# Antibody Fv design against a Rhodobacterales DUF1127 domain-containing protein

Target sequence: MAHVLNTNIASSSFVARLRDAIEQTRSSWALYKEYKNTYNELASLTDRDLADIGVRRCDIADLARSHVYGA

Starting Fv, numbered sequentially along each chain: VH: QVQLPESGPRLVKPSETLSLTCSVSGESINSSNNLWTWIRQHPGKGLEWIGNINFGGITDYSPSLKTRLTISIDTSKNQFYLRLNSATAADTAVYYCARSQFKGIRYVYHLGGFDVWGQGTTVTVSS VL: DIVMTQSPLSLPVTPGEPASISCRSSQSLLLFDGLNLLDWYLQKPGQSPQLLIYLASNRDSGVPDRFSGSGSGTYFTLKISRVEAEDVGVYYCMQTTEEPYTFGQGTKVEIK

In silico complex, binder last:
Amino acid sequence: MAHVLNTNIASSSFVARLRDAIEQTRSSWALYKEYKNTYNELASLTDRDLADIGVRRCDIADLARSHVYGA
Amino acid sequence: QVQLPESGPRLVKPSETLSLTCSVSGESINSSNNLWTWIRQHPGKGLEWIGNINFGGITDYSPSLKTRLTISIDTSKNQFYLRLNSATAADTAVYYCARSQFKGIRYVYHLGGFDVWGQGTTVTVSS
Amino acid sequence: DIVMTQSPLSLPVTPGEPASISCRSSQSLLLFDGLNLLDWYLQKPGQSPQLLIYLASNRDSGVPDRFSGSGSGTYFTLKISRVEAEDVGVYYCMQTTEEPYTFGQGTKVEIK
């Protein structure tokens, strides 16, 4: 059973470049864009759609914040 | 004392590519909390935002320029760049690079103002 | 695009007196989390723009406390409580609520 992946094979410069690209997409600019986009997607749902997923329209801003920033 | 000198040719012929460099000094361009920006100032028309780039190369472009515009970054040289293809007289302006820092407010990092600007470089597009 | 309209476009002032500049936007600048995405800049003669106020009411570091920003939604005001000779130049508001970011046309403040 090998559920633990060994990431010590980072000798490849491609793997290192991929890791850096992922970290850069979590920059303040990227998180801020995700925050606004998450809000806009949820706000575009009908009241029925929101009810189906257990979300009140007044909670959308807090949900977007916690989804992106964890707070 | 962060400084953002702009450099590049001051005269560009029509249809050619306008290319500028912003050299960042006093801090690393490789910061996850900064946004690097090009803004230009037209004679008589005021200020116009061109586009943003972060240290990882994520960009946003003004829709009016997007089809001709490339903004790129080289963190090893601490520089970011503006390329505007197919220049016309309408591209004559003073070009600024600028920095914004994100501010932590209400548990979110919000885009702050452009708190550092270069001195500006005048580019004239003329035959 | 959000149109930013400043008033007045020219503002002659007497040193020591207060001054006020308004900025109106064609759409609300109030983000869904309650912050107004509006900045104020001063461009002194022959200089690059400099940040005065960000997020409608926050002074940038080193900006004198005689400068204050207020307003919400579509109407914003920059106030200078006592104008000094060094305050001359062109004042711009700018929004970052949606792209493209847009500036007002500027207010030229000069000593009369």

All structures and outcomes below were computed rather than measured, and real binding may differ.

## 1. VH F102->S

VH F102->S was predicted to diminish binding. In CDR-H3, the phenyl ring had rested against target S28, W29 and Y32; with serine, the complex could not be modelled reliably. A small hydroxyl side chain probably cannot cover this largely aromatic patch. The starting design remained the template.

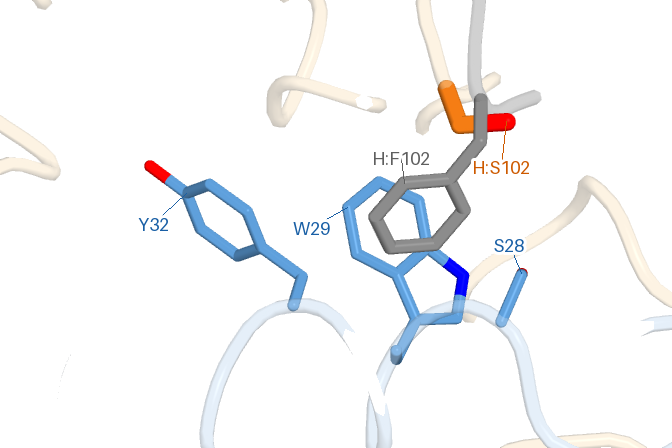
VH F102->S near target S28, W29 and Y32, with the old side chain gray, the new one orange and target residues blue. Dashes in these pictures mark polar contacts in a single prediction; the description keeps to bonds found in a majority of the models.

## 2. VH G56->D

With VH G56->D, the modelled interface improved, and the substitution was kept. The CDR-H2 glycine had made no consistent contact, and the aspartate only grazed target T25 and S27, while VH S32 lost its packing on target S27. A carboxylate may suit these hydroxyl-bearing neighbours, but the contacts do not explain the gain.

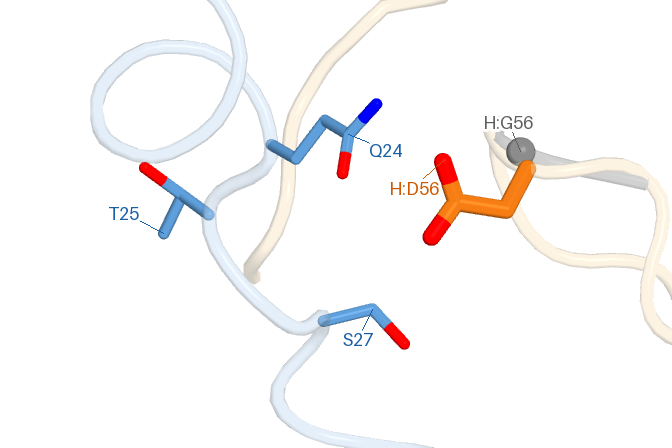
VH G56->D with target Q24, T25 and S27.

## 3. VH F102->H + VH Y107->G + VL Y101->F

VH F102->H + VH Y107->G + VL Y101->F was predicted to be beneficial and became the template. VH H102 held target S28 and W29 but let go of Y32, which VH V108 picked up. VH G107 gave up the tyrosine's packing on target R65 and A71. VL F101 in CDR-L3 settled against target W29, which the tyrosine had only brushed, and VH L111 joined it. Fuller nonpolar cover of that indole may explain the gain, though no substitution can be credited alone.

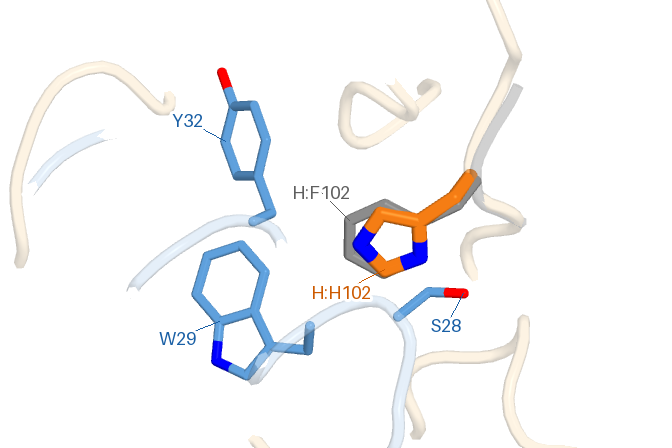
VH F102->H with target S28, W29 and Y32.

## 4. VH H102->F + VH H110->Q + VL T97->L

Computed binding went down with VH H102->F + VH H110->Q + VL T97->L, and none was kept. VH F102 regained target Y32, and VH Q110 hydrogen-bonded to that tyrosine where histidine had packed. VL L97, like threonine, only skimmed target K36. Elsewhere, VH N54 and L111 left target W29, and VL F32 left target A61. The lost packing may have outweighed the new contacts.

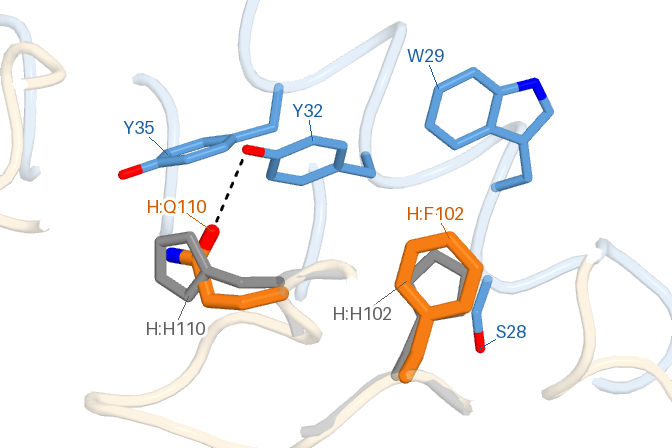
VH H102->F + VH H110->Q with target S28, W29, Y32 and Y35.

## 5. VH S32->W + VH N52->P + VL L31->K

VH S32->W + VH N52->P + VL L31->K scored far below the template and was discarded. No dependable binding mode emerged. Previously, VH S32 in CDR-H1 had hydrogen-bonded through its backbone to target S28, VH N52 had grazed target W29, and VL L31 had leaned on target K36. Crowding by tryptophan, backbone strain from proline or repulsion between lysines could each be responsible.

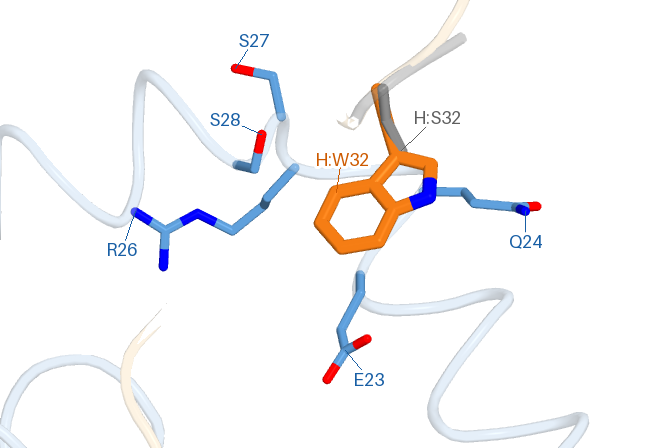
VH S32->W with target E23, Q24, R26, S27 and S28.

## 6. VH F55->Y

VH F55->Y was predicted to be neutral, so the template stood. Both rings lay against target S27, although VL F101 lost its packing on target W29. The extra hydroxyl apparently offered this CDR-H2 position nothing.

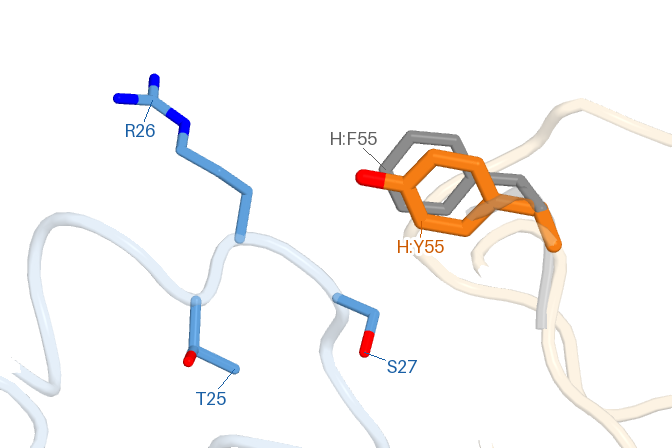
VH F55->Y with target T25, R26 and S27.

## 7. VH S32->R + VL T97->L

VH S32->R + VL T97->L was predicted to boost binding, and both were carried forward. VH R32 preserved the backbone hydrogen bonds to target S28 and added a bond to the backbone of target R26. VL position 97 stayed peripheral to target K36. Arginine, a long donor able to reach exposed carbonyls, is the likelier contributor, but it was not tested alone.

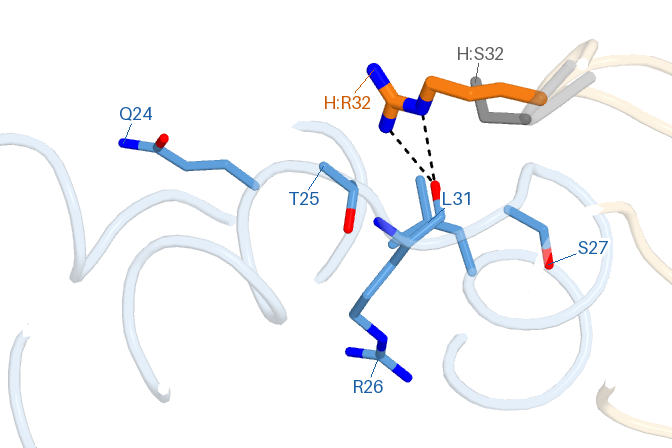
VH S32->R with target Q24, T25, R26, S27 and L31.

## 8. VH N33->R + VH F55->Y + VL F32->L

The modelled interface deteriorated sharply with VH N33->R + VH F55->Y + VL F32->L, which was dropped. The Fv could no longer be placed with any certainty. In the template, VH N33 had hydrogen-bonded to target S28, VH F55 had covered target T25 and S27, and VL F32 in CDR-L1 had spanned target Y35, K36, Y39 and A61. Since VH F55->Y had been neutral earlier, suspicion falls on the larger arginine or the missing VL ring.

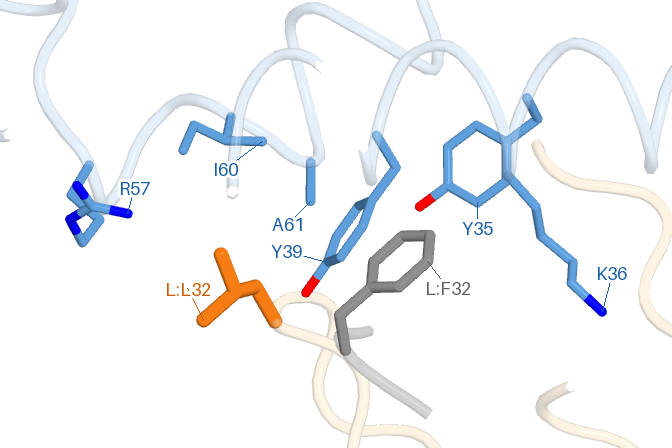
VL F32->L with target Y35, K36, Y39, R57, I60 and A61.

## 9. VH R106->K + VH Y109->H + VL F101->M

VH R106->K + VH Y109->H + VL F101->M scored below the template and was not adopted. The partners were unchanged: VH position 106 grazed target R65, VH position 109 packed on target Y69, and VL position 101 on target W29. Histidine and methionine may cover these rings less well, but the contacts reveal no cause.

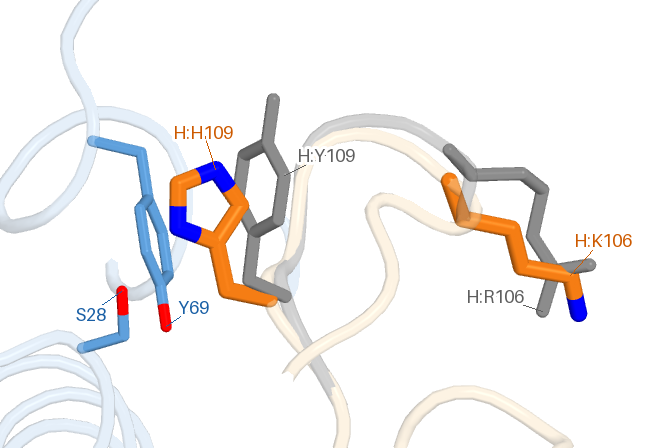
VH Y109->H + VH R106->K with target S28 and Y69.

## 10. VL F32->P

VL F32->P was predicted to be strongly deleterious and was rejected. Proline retained target Y39 and A61 but lost Y35 and K36, and neighbouring VL D33 lost its hydrogen bond to target Y35. New packing by VH H102 and L111 on target Y32, and a backbone hydrogen bond from VL T96 to target K36, did not compensate. A broad ring seems necessary to span this helical face, and proline may also have reshaped CDR-L1.

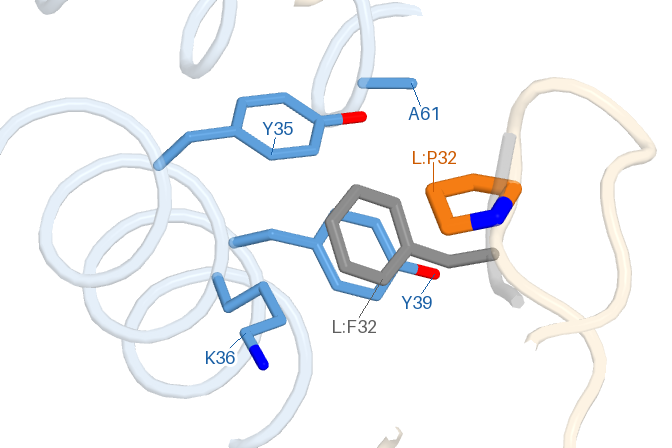
VL F32->P with target Y35, K36, Y39 and A61.

## 11. VH R106->K + VL F32->P

Computed binding went down steeply with VH R106->K + VL F32->P, leaving the template unchanged. Lysine, like arginine, hardly reached target R65. The contacts shifted as in trial 10, including the losses at target Y35 and K36, so the proline was probably sufficient to explain the drop.

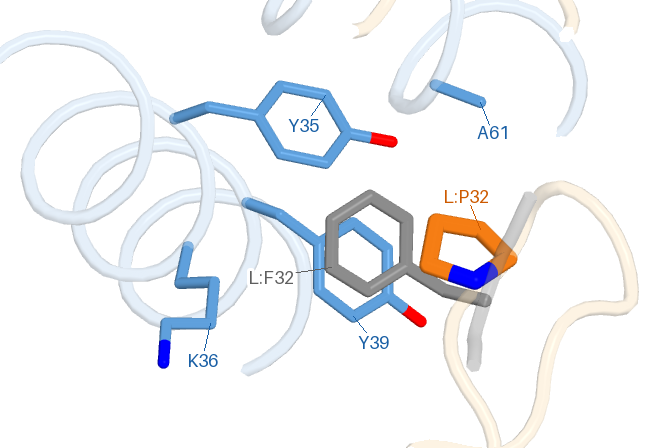
VL F32->P, from the paired substitution, with target Y35, K36, Y39 and A61.

## 12. VH Y109->K + VL D33->L

VH Y109->K + VL D33->L was predicted to diminish binding greatly and was set aside. The model found no trustworthy arrangement. The pair removed a ring that had packed on target Y69 and a carboxylate that had hydrogen-bonded to target Y35, a role leucine's side chain cannot fill. Either loss could have mattered.

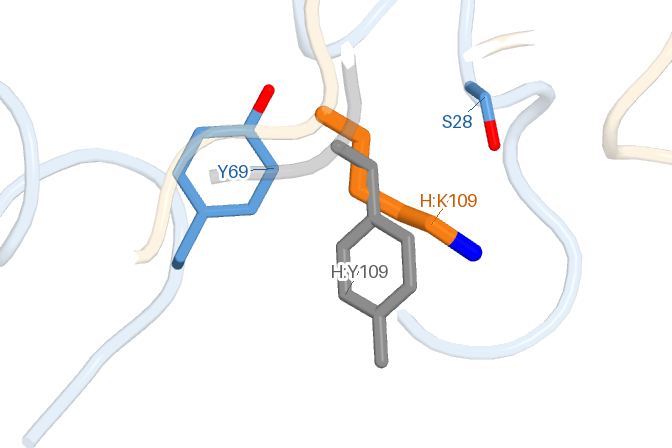
VH Y109->K with target S28 and Y69.

## 13. VH N33->H + VH G107->R + VH Y109->F

With VH N33->H + VH G107->R + VH Y109->F, the modelled interface deteriorated, and the template was retained. VH H33 kept the hydrogen bond to target S28, VH F109 packed on target S28 as well as Y69, and VH R32 gained a bond to the backbone of target E23. However, VH R107 pressed against target R65, which glycine had scarcely approached. Repulsion between the arginines plausibly outweighed the added contacts.

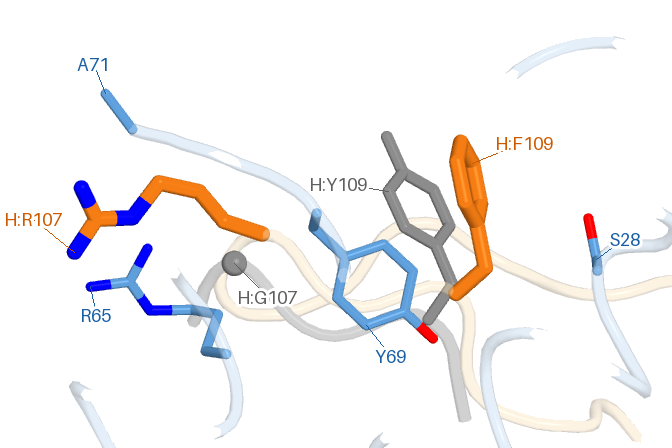
VH Y109->F + VH G107->R with target S28, R65, Y69 and A71.

## 14. VH S31->N + VH N54->A

VH S31->N + VH N54->A scored above the template and replaced it. VH position 31 made no lasting contact in either form. VH A54 still packed on target W29 but gave up asparagine's hydrogen bond and packing with target S27. VH D56 moved in, packing on that serine and hydrogen-bonding to its backbone. The smaller alanine may have made room, although the two substitutions were not separated.

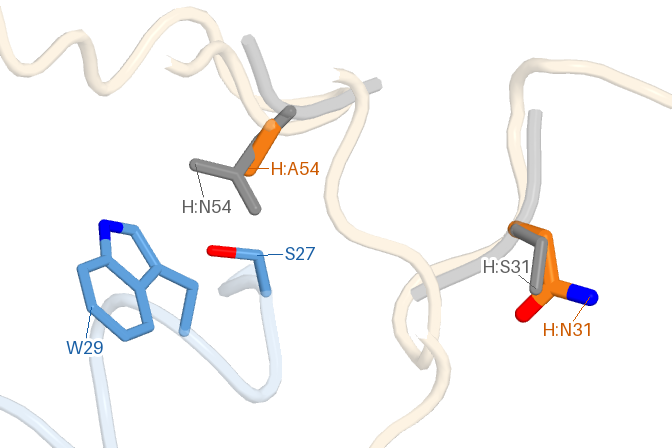
VH N54->A + VH S31->N with target S27 and W29.

## 15. VH L35->W + VH F55->N + VL L37->W

VH L35->W + VH F55->N + VL L37->W was predicted to be highly deleterious and was not kept. No credible complex was obtained. VH L35 had packed on target W29, VH F55 had lain across target T25, R26 and S27, and VL L37 had brushed target Y32. The tryptophans may have crowded the interface, while asparagine offered less packing surface.

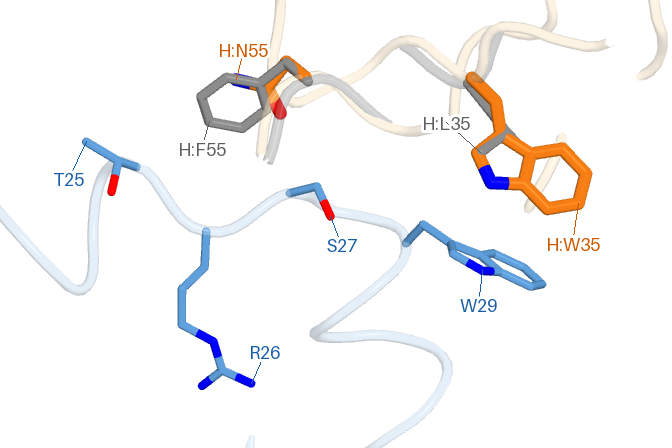
VH F55->N + VH L35->W with target T25, R26, S27 and W29.

## Final design and target preferences

The best design came from trial 14: VH: QVQLPESGPRLVKPSETLSLTCSVSGESINNRNNLWTWIRQHPGKGLEWIGNIAFDGITDYSPSLKTRLTISIDTSKNQFYLRLNSATAADTAVYYCARSQHKGIRGVYHLGGFDVWGQGTTVTVSS VL: DIVMTQSPLSLPVTPGEPASISCRSSQSLLLFDGLNLLDWYLQKPGQSPQLLIYLASNRDSGVPDRFSGSGSGTYFTLKISRVEAEDVGVYYCMQTLEEPFTFGQGTKVEIK

It carried VH S31->N + S32->R + N54->A + G56->D + F102->H + Y107->G and VL T97->L + Y101->F. Its computed binding was far above that of the start, though the predicted interface was only moderately certain.

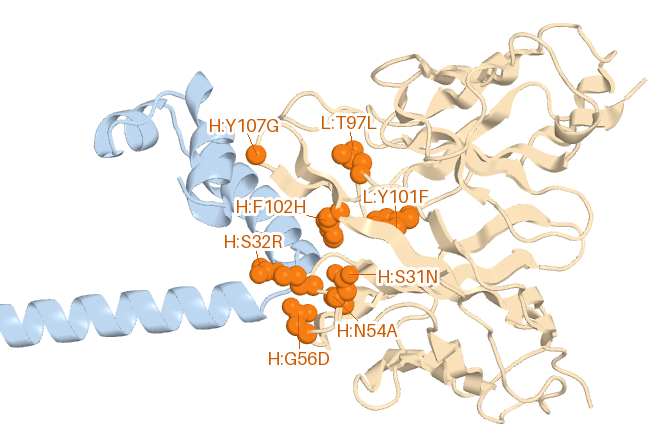
The final complex, with the target pale blue, the binder pale orange and side chains differing from the start as orange spheres.

The predictions favored enclosing target W29 with modest nonpolar side chains (VH L35, A54 and L111) and a ring at VH position 102, with VH D60 hydrogen-bonding to the tryptophan and forming a salt bridge with target K33. Target Q24 to S28 suited hydrogen-bonding partners, many aimed at its backbone (VH R32, N33 and D56), alongside an aromatic at VH position 55. Target Y32, Y35, K36, Y39 and Y69 called for packing by VL F32 and VH V108, Y109 and H110, with VL D33 as an acceptor for target Y35.

The clearest substitutions to avoid were proline at VL position 32 and serine at VH position 102. Evidence from combined substitutions also argued, less firmly, against arginine facing target R65 and added bulk around target W29.